# Interface substitutions in a minibinder designed against DarT

The target is a DarT ssDNA thymidine ADP-ribosyltransferase family protein from Roseobacteraceae.

Target sequence: MTLTKFIERIRAGHVLKSLYHFTDRQNLTSINQHGILSKNEMKRRGFWPVKPSGNQWSWDADDIKGISDYVSICMTRDHPMCHTAVVEQRISDPCDICIDPIVLNQEGVLFCFDIANKTGVSLQALTDILPQIDTAVLYDRTDWKNAEIQDRLKKVKKYEILIPNAVPTNIIQRVIDK

Starting binder sequence: MEELDEQEYEIELMYYSLKNIYEEHQEMLDEGGATDKQIKAMFKYFYKQVKKFLKAVKEFLEQ

Every structure described here, and every gain, loss or lack of change in binding, is a computational estimate rather than a measurement.

## The first helix and the target's His14 and Trp144 loops

With glutamate 6 changed to threonine in the binder's first helix, the hold on the target is predicted to stay about the same. The glutamate only grazes target His14, whereas the threonine rests against it. This closer contact brings no evident advantage, and the starting design remains the incumbent, the best design so far and the basis of the next variant.

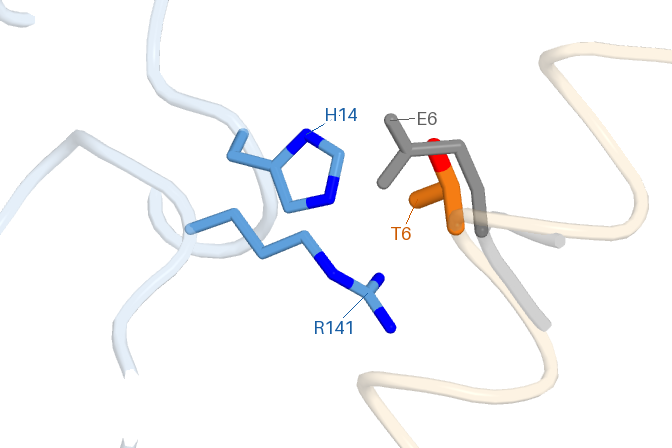
Glutamate 6 (gray) to threonine (orange), with target His14 and Arg141 in blue. In every panel, a dashed line is a polar contact in that particular model; a bond that most other predictions lack is treated as absent in the text.

The computed effect of leucine 13 to isoleucine, further along the helix, is favorable. Leucine touches target Val15 and Trp144, while isoleucine here keeps only Trp144. Binder Tyr9 gains packing against Trp144 and binder Glu6 forms a salt bridge with target Arg141, although binder Glu12, Tyr15 and Tyr16 give up contacts. Branching closer to the backbone may seat the helix differently. This variant becomes the incumbent.

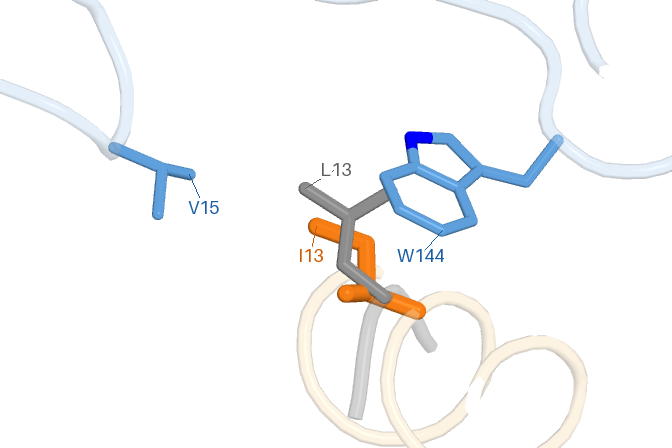
Leucine 13 to isoleucine, with target Val15 and Trp144.

Following the substitution of glutamate 23 to aspartate in the first helix, the complex shows essentially unchanged predicted binding. The glutamate scarcely reaches target Lys154, and the shorter acid has no lasting partner, so there is apparently little to lose. The incumbent stays.

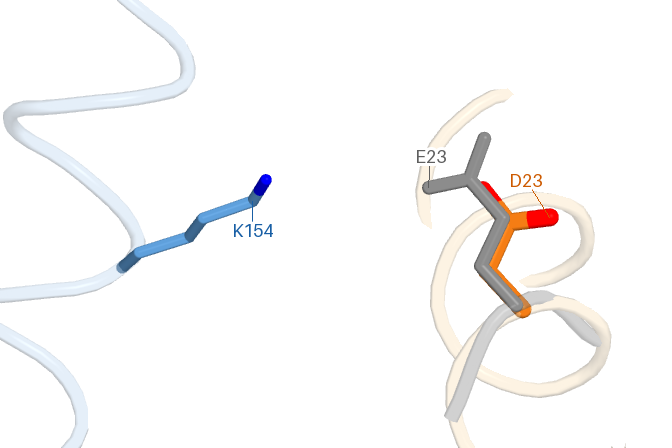
Glutamate 23 to aspartate, with target Lys154.

For modelled binding, glutamate 12 to histidine is severely detrimental. Although close to the like charge of target Asp143, this first-helix glutamate lies against target Trp144, hydrogen-bonds to its backbone and pairs with target Lys145. A largely neutral ring would be expected to forfeit that salt bridge, but the variant cannot be placed reliably on the target, so its contacts are unknown. Glu12 is retained.

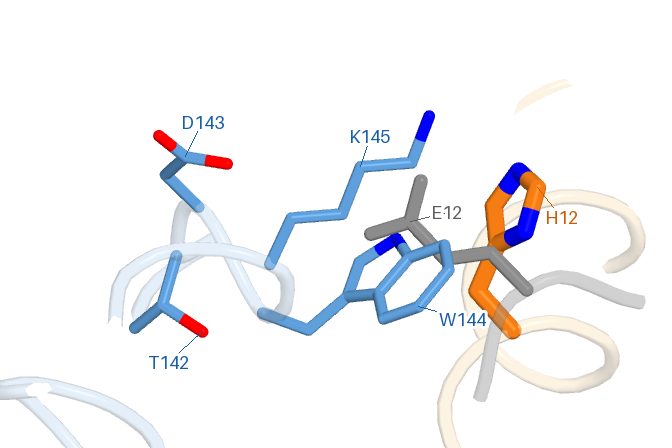
Glutamate 12 to histidine, with target Thr142, Asp143, Trp144 and Lys145.

With tyrosine 9 changed to serine, a turn earlier, the binder's hold is predicted to loosen greatly. The tyrosine spans two target loops, touching His14 and Val15 in one and Arg141, Thr142 and Trp144 in the other, with a hydrogen bond to the Thr142 backbone. Serine hydrogen-bonds to His14 and Arg141 but packs only against His14. New salt bridges elsewhere apparently cannot replace the ring, and the variant is set aside.

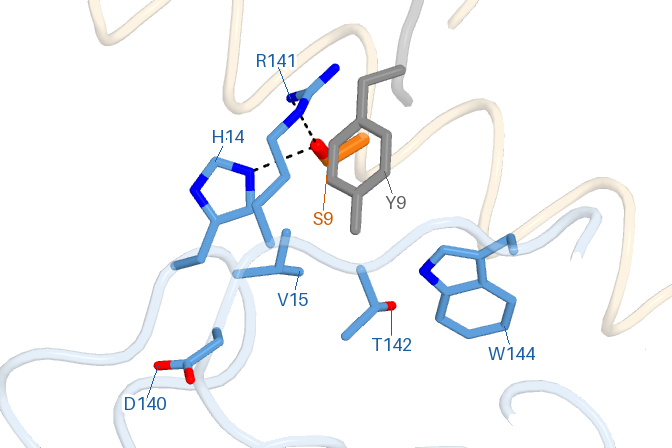
Tyrosine 9 to serine, with target His14, Val15, Arg141, Thr142 and Trp144.

## The target's C terminus and the surface around Trp144 and Gln150

The estimated effect of lysine 52 to glutamine, in the second helix, is negligible. Both side chains hydrogen-bond to the backbone of target Asp177, an interaction that needs no charge. Packing against target Lys178 disappears, while binder Lys48 finds a salt bridge with target Asp93. These and other shifts seem to balance, and the incumbent stands.

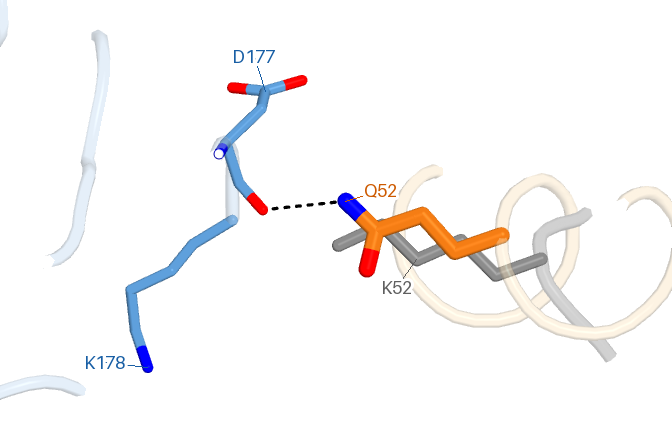
Lysine 52 to glutamine, with target Asp177 and Lys178.

Following tyrosine 16 to asparagine in the first helix, the complex shows impaired predicted binding. The tyrosine lies against target Trp144 and Lys145. Asparagine keeps Trp144 and adds a hydrogen bond to target Gln150, but no longer reaches Lys145. Binder Glu6 also loses its salt bridge and binder Tyr9 its Trp144 packing, suggesting that the larger residue helps position the helix. Tyr16 stays.

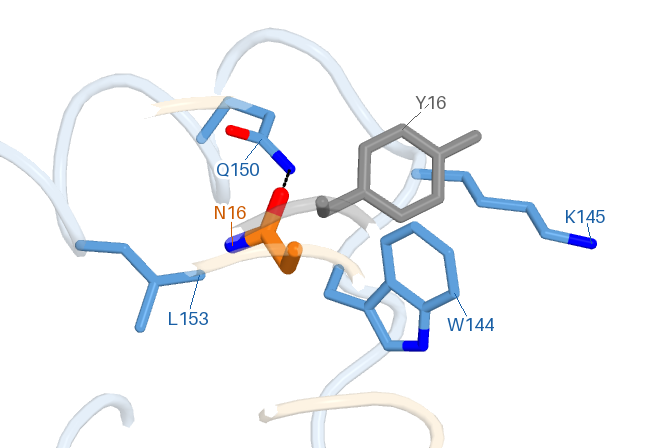
Tyrosine 16 to asparagine, with target Trp144, Lys145, Gln150 and Leu153.

For computed binding, tyrosine 9 to glutamate is detrimental. The glutamate touches and hydrogen-bonds to target His14 but abandons the tyrosine's other partners, and it forms no salt bridge with target Arg141. As with serine, a polar contact seems a poor exchange for an aromatic surface joining both loops. The incumbent is unchanged.

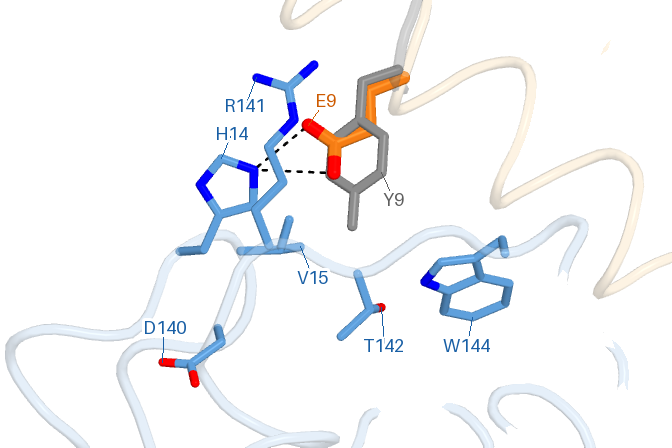
Tyrosine 9 to glutamate, with target His14, Val15, Arg141, Thr142 and Trp144.

With asparagine 20 changed to tyrosine in the first helix, the binder's hold is expected to loosen sharply. The asparagine's hydrogen bond to target Gln150 gives way to a glancing contact with target Lys157, and binder Ala41 parts from target Val87. The ring may be too bulky here, though the contacts alone do not explain so large an effect. Asn20 is kept.

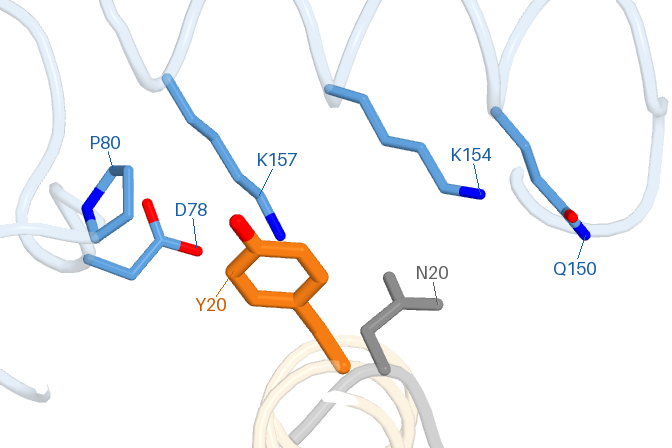
Asparagine 20 to tyrosine, with target Asp78, Pro80, Gln150, Lys154 and Lys157.

## The target helix bearing His83 and Val87

The predicted effect of histidine 25 to serine, in the first helix, is favorable. The histidine has no stable partner on the target, and the serine only brushes target His83. Elsewhere, binder Tyr16 meets target Gln150, binder Tyr45 meets target Pro94 and binder Lys52 pairs with target Asp177, although binder Asn20 loses its bond to Gln150. The benefit is probably indirect, with a smaller residue letting both helices settle. Ser25 joins Ile13 in the incumbent.

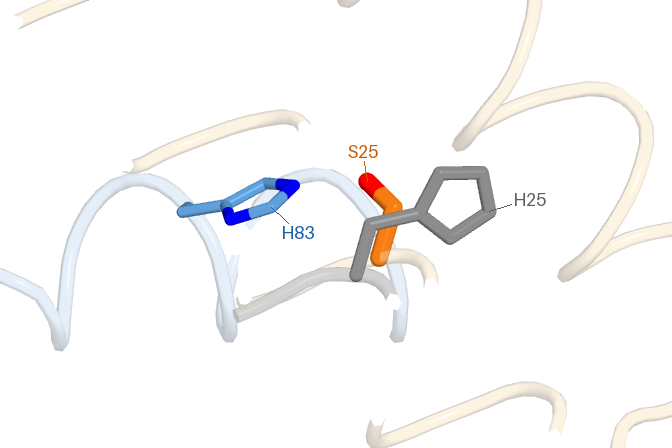
Histidine 25 to serine, with target His83.

Following methionine 28 to tyrosine, a turn further on, the complex shows improved modelled binding. Both residues cover target Val87, but tyrosine also hydrogen-bonds to target Glu88. Binder Glu24 meanwhile trades a hydrogen bond to target His83 for packing against that residue and target Pro80. A ring tipped with a hydroxyl plausibly suits a nonpolar patch bordered by an acid. Tyr28 is carried forward.

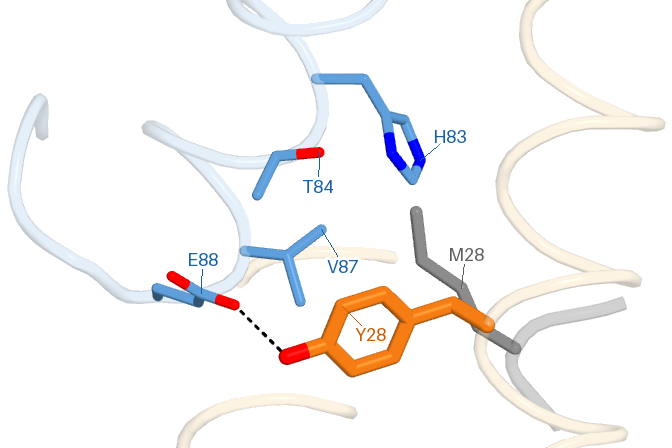
Methionine 28 to tyrosine, with target His83, Thr84, Val87 and Glu88.

For predicted binding, glutamate 24 to arginine in the first helix is detrimental. Arginine preserves packing against target Pro80 and His83 and adds hydrogen bonds to target Thr84 and the Pro80 backbone. However, the charge reversal removes the salt bridge to target Lys157, and binder Tyr28 loses its bond to target Glu88. The losses appear to dominate, and Glu24 remains.

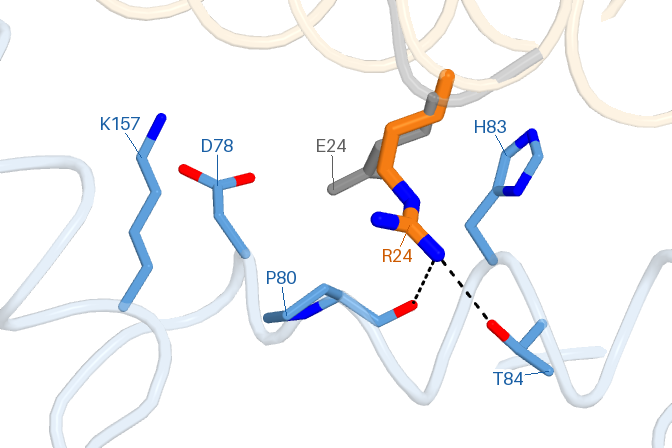
Glutamate 24 to arginine, with target Pro80, His83, Thr84 and Lys157.

With glutamine 38 changed to methionine in the second helix, the binder's hold is predicted to loosen. Either residue rests on target Val87, so the added hydrophobicity wins no new partner. Binder Ile13 slips from target Val15, which it touches in the incumbent, and binder Glu24 from target Pro80. The local contacts offer no clear cause, and the substitution is dropped.

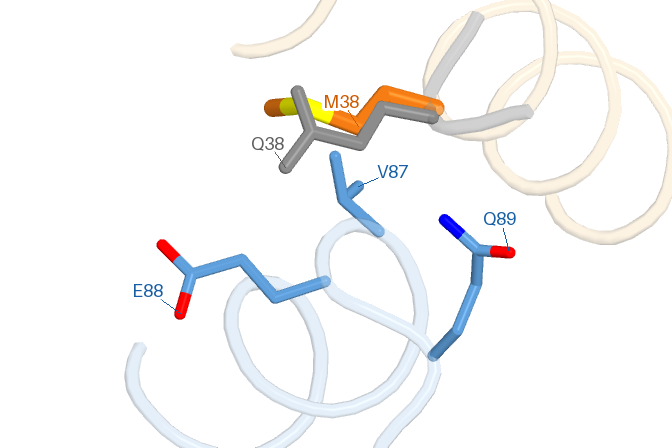
Glutamine 38 to methionine, with target Val87, Glu88 and Gln89.

The computed effect of isoleucine 21 to asparagine, in the first helix, is unfavorable. Isoleucine hardly meets target His83, whereas asparagine both packs against it and hydrogen-bonds to it. Yet binder Glu24 loses its packing there, and binder Ser25 loses the hydrogen bond it now makes to His83. The amide may compete with its neighbors, or support the binder's fold less well. Ile21 is retained.

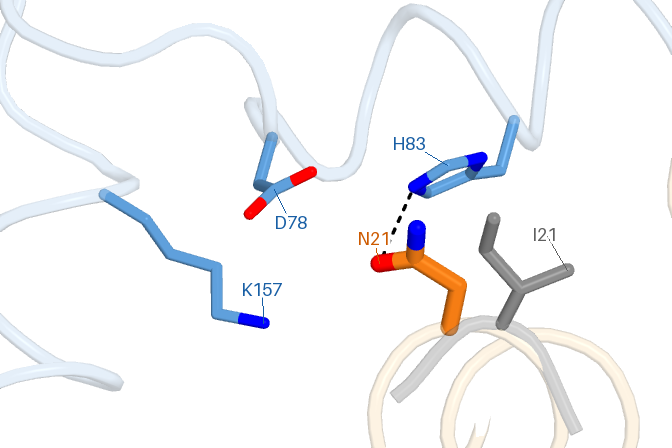
Isoleucine 21 to asparagine, with target Asp78, His83 and Lys157.

## The flanks of the interface, at target Lys178 and Arg141

Following lysine 48 to arginine in the second helix, the complex shows about the same predicted binding. Both residues touch target Lys178 and bond to its backbone. Arginine moves the salt bridge from target Asp177 to Asp93 and also bonds to the backbone of target Pro94, while binder Lys52 loses its salt bridge. The exchange seems even, and the incumbent keeps lysine.

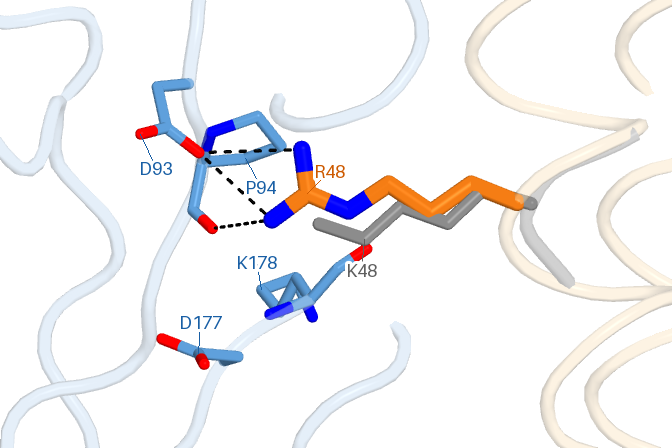
Lysine 48 to arginine, with target Asp93, Pro94, Asp177 and Lys178.

For modelled binding, tyrosine 9 to serine, now made alongside Ser25 and Tyr28, is strongly detrimental. Serine again hydrogen-bonds to target His14 and Arg141, but the tyrosine's packing is gone, as are its bonds to target Trp144 and the Thr142 backbone. Gains further along the helix apparently do not make the ring dispensable, and Tyr9 stays.

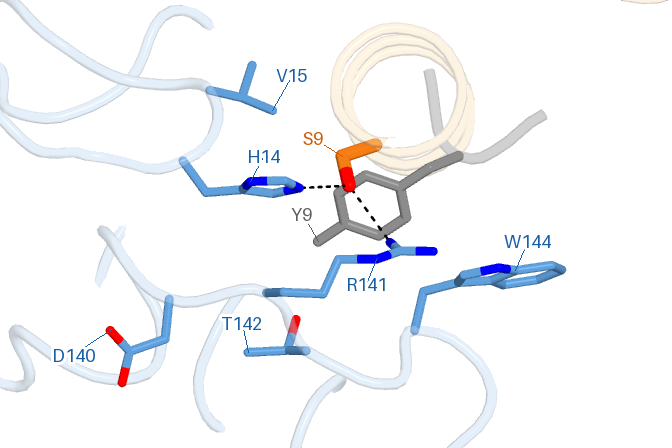
Tyrosine 9 to serine, with target His14, Val15 and Asp140 to Thr142, as well as Trp144.

With isoleucine 13 changed to methionine, the binder's hold is expected to loosen greatly. Methionine keeps target Trp144 but loses Val15, while binder Glu12 loses its bond to the Trp144 backbone and binder Tyr16 parts from target Lys145. Val15 alone is an unlikely explanation, since leucine also touches it and fares worse than isoleucine. The compact, β-branched shape probably matters more, and Ile13 is kept.

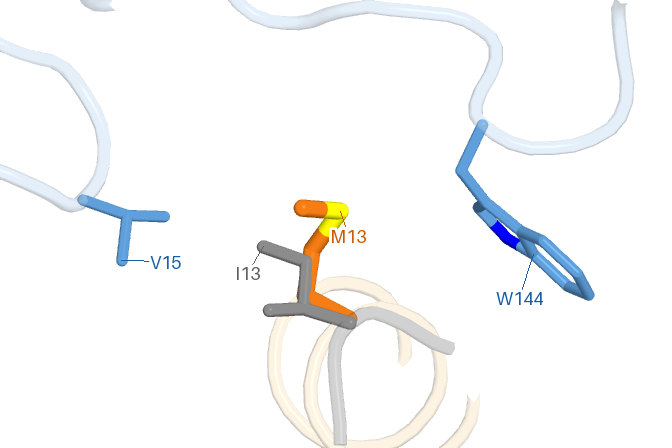
Isoleucine 13 to methionine, with target Val15 and Trp144.

The estimated effect of glutamate 6 to arginine is highly unfavorable. In the incumbent, the glutamate hydrogen-bonds to target His14 and pairs with target Arg141, whereas arginine finds no lasting partner. Threonine is tolerated in the starting design, which lacks that salt bridge, so the penalty may reflect both the lost contacts and repulsion from Arg141. The incumbent stands.

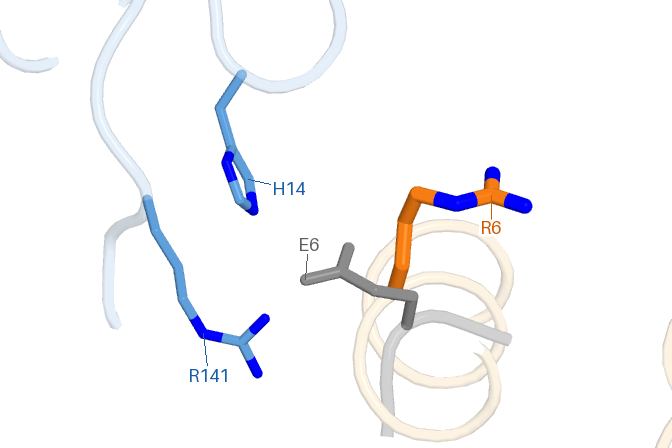
Glutamate 6 to arginine, with target His14 and Arg141.

## The interface as a whole

The best design combines leucine 13 to isoleucine, histidine 25 to serine and methionine 28 to tyrosine. It is predicted to bind far better than the starting design, and its interface is modelled with confidence.

Final binder sequence: MEELDEQEYEIEIMYYSLKNIYEESQEYLDEGGATDKQIKAMFKYFYKQVKKFLKAVKEFLEQ

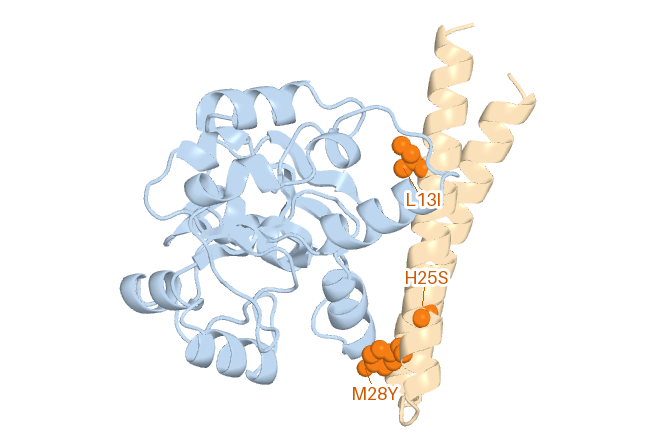
The final complex, with the target in pale blue, the binder in pale orange and the side chains that differ from the start as orange spheres.

The predictions favor a first helix that meets the target's Trp144 region with tyrosines at positions 9 and 16 and isoleucine at 13. Glutamates at binder positions 6, 12 and 24 complement target Arg141, Lys145 and Lys157, respectively. Further along the binder, the preference is for a modest polar residue at 20, a nonpolar one at 21, a small one at 25 and a tyrosine at 28 that reaches target Val87 and Glu88.

On the second helix, binder Gln38, Ala41 and Met42 gather around target Val87, with binder Tyr45 on the adjacent surface, though only position 38 is varied, and it prefers glutamine to methionine. Binder positions 48 and 52 tolerate the alternative hydrogen-bond donors tried, and position 23 tolerates a shorter acid.

The models disfavor replacing the rings at 9 and 16 with smaller polar groups, removing the charge at 12, reversing it at 6 or 24, and placing methionine at 13 or a bulky ring at 20. A new hydrogen bond is predicted to serve best when it preserves the packing and charge pairing already in place.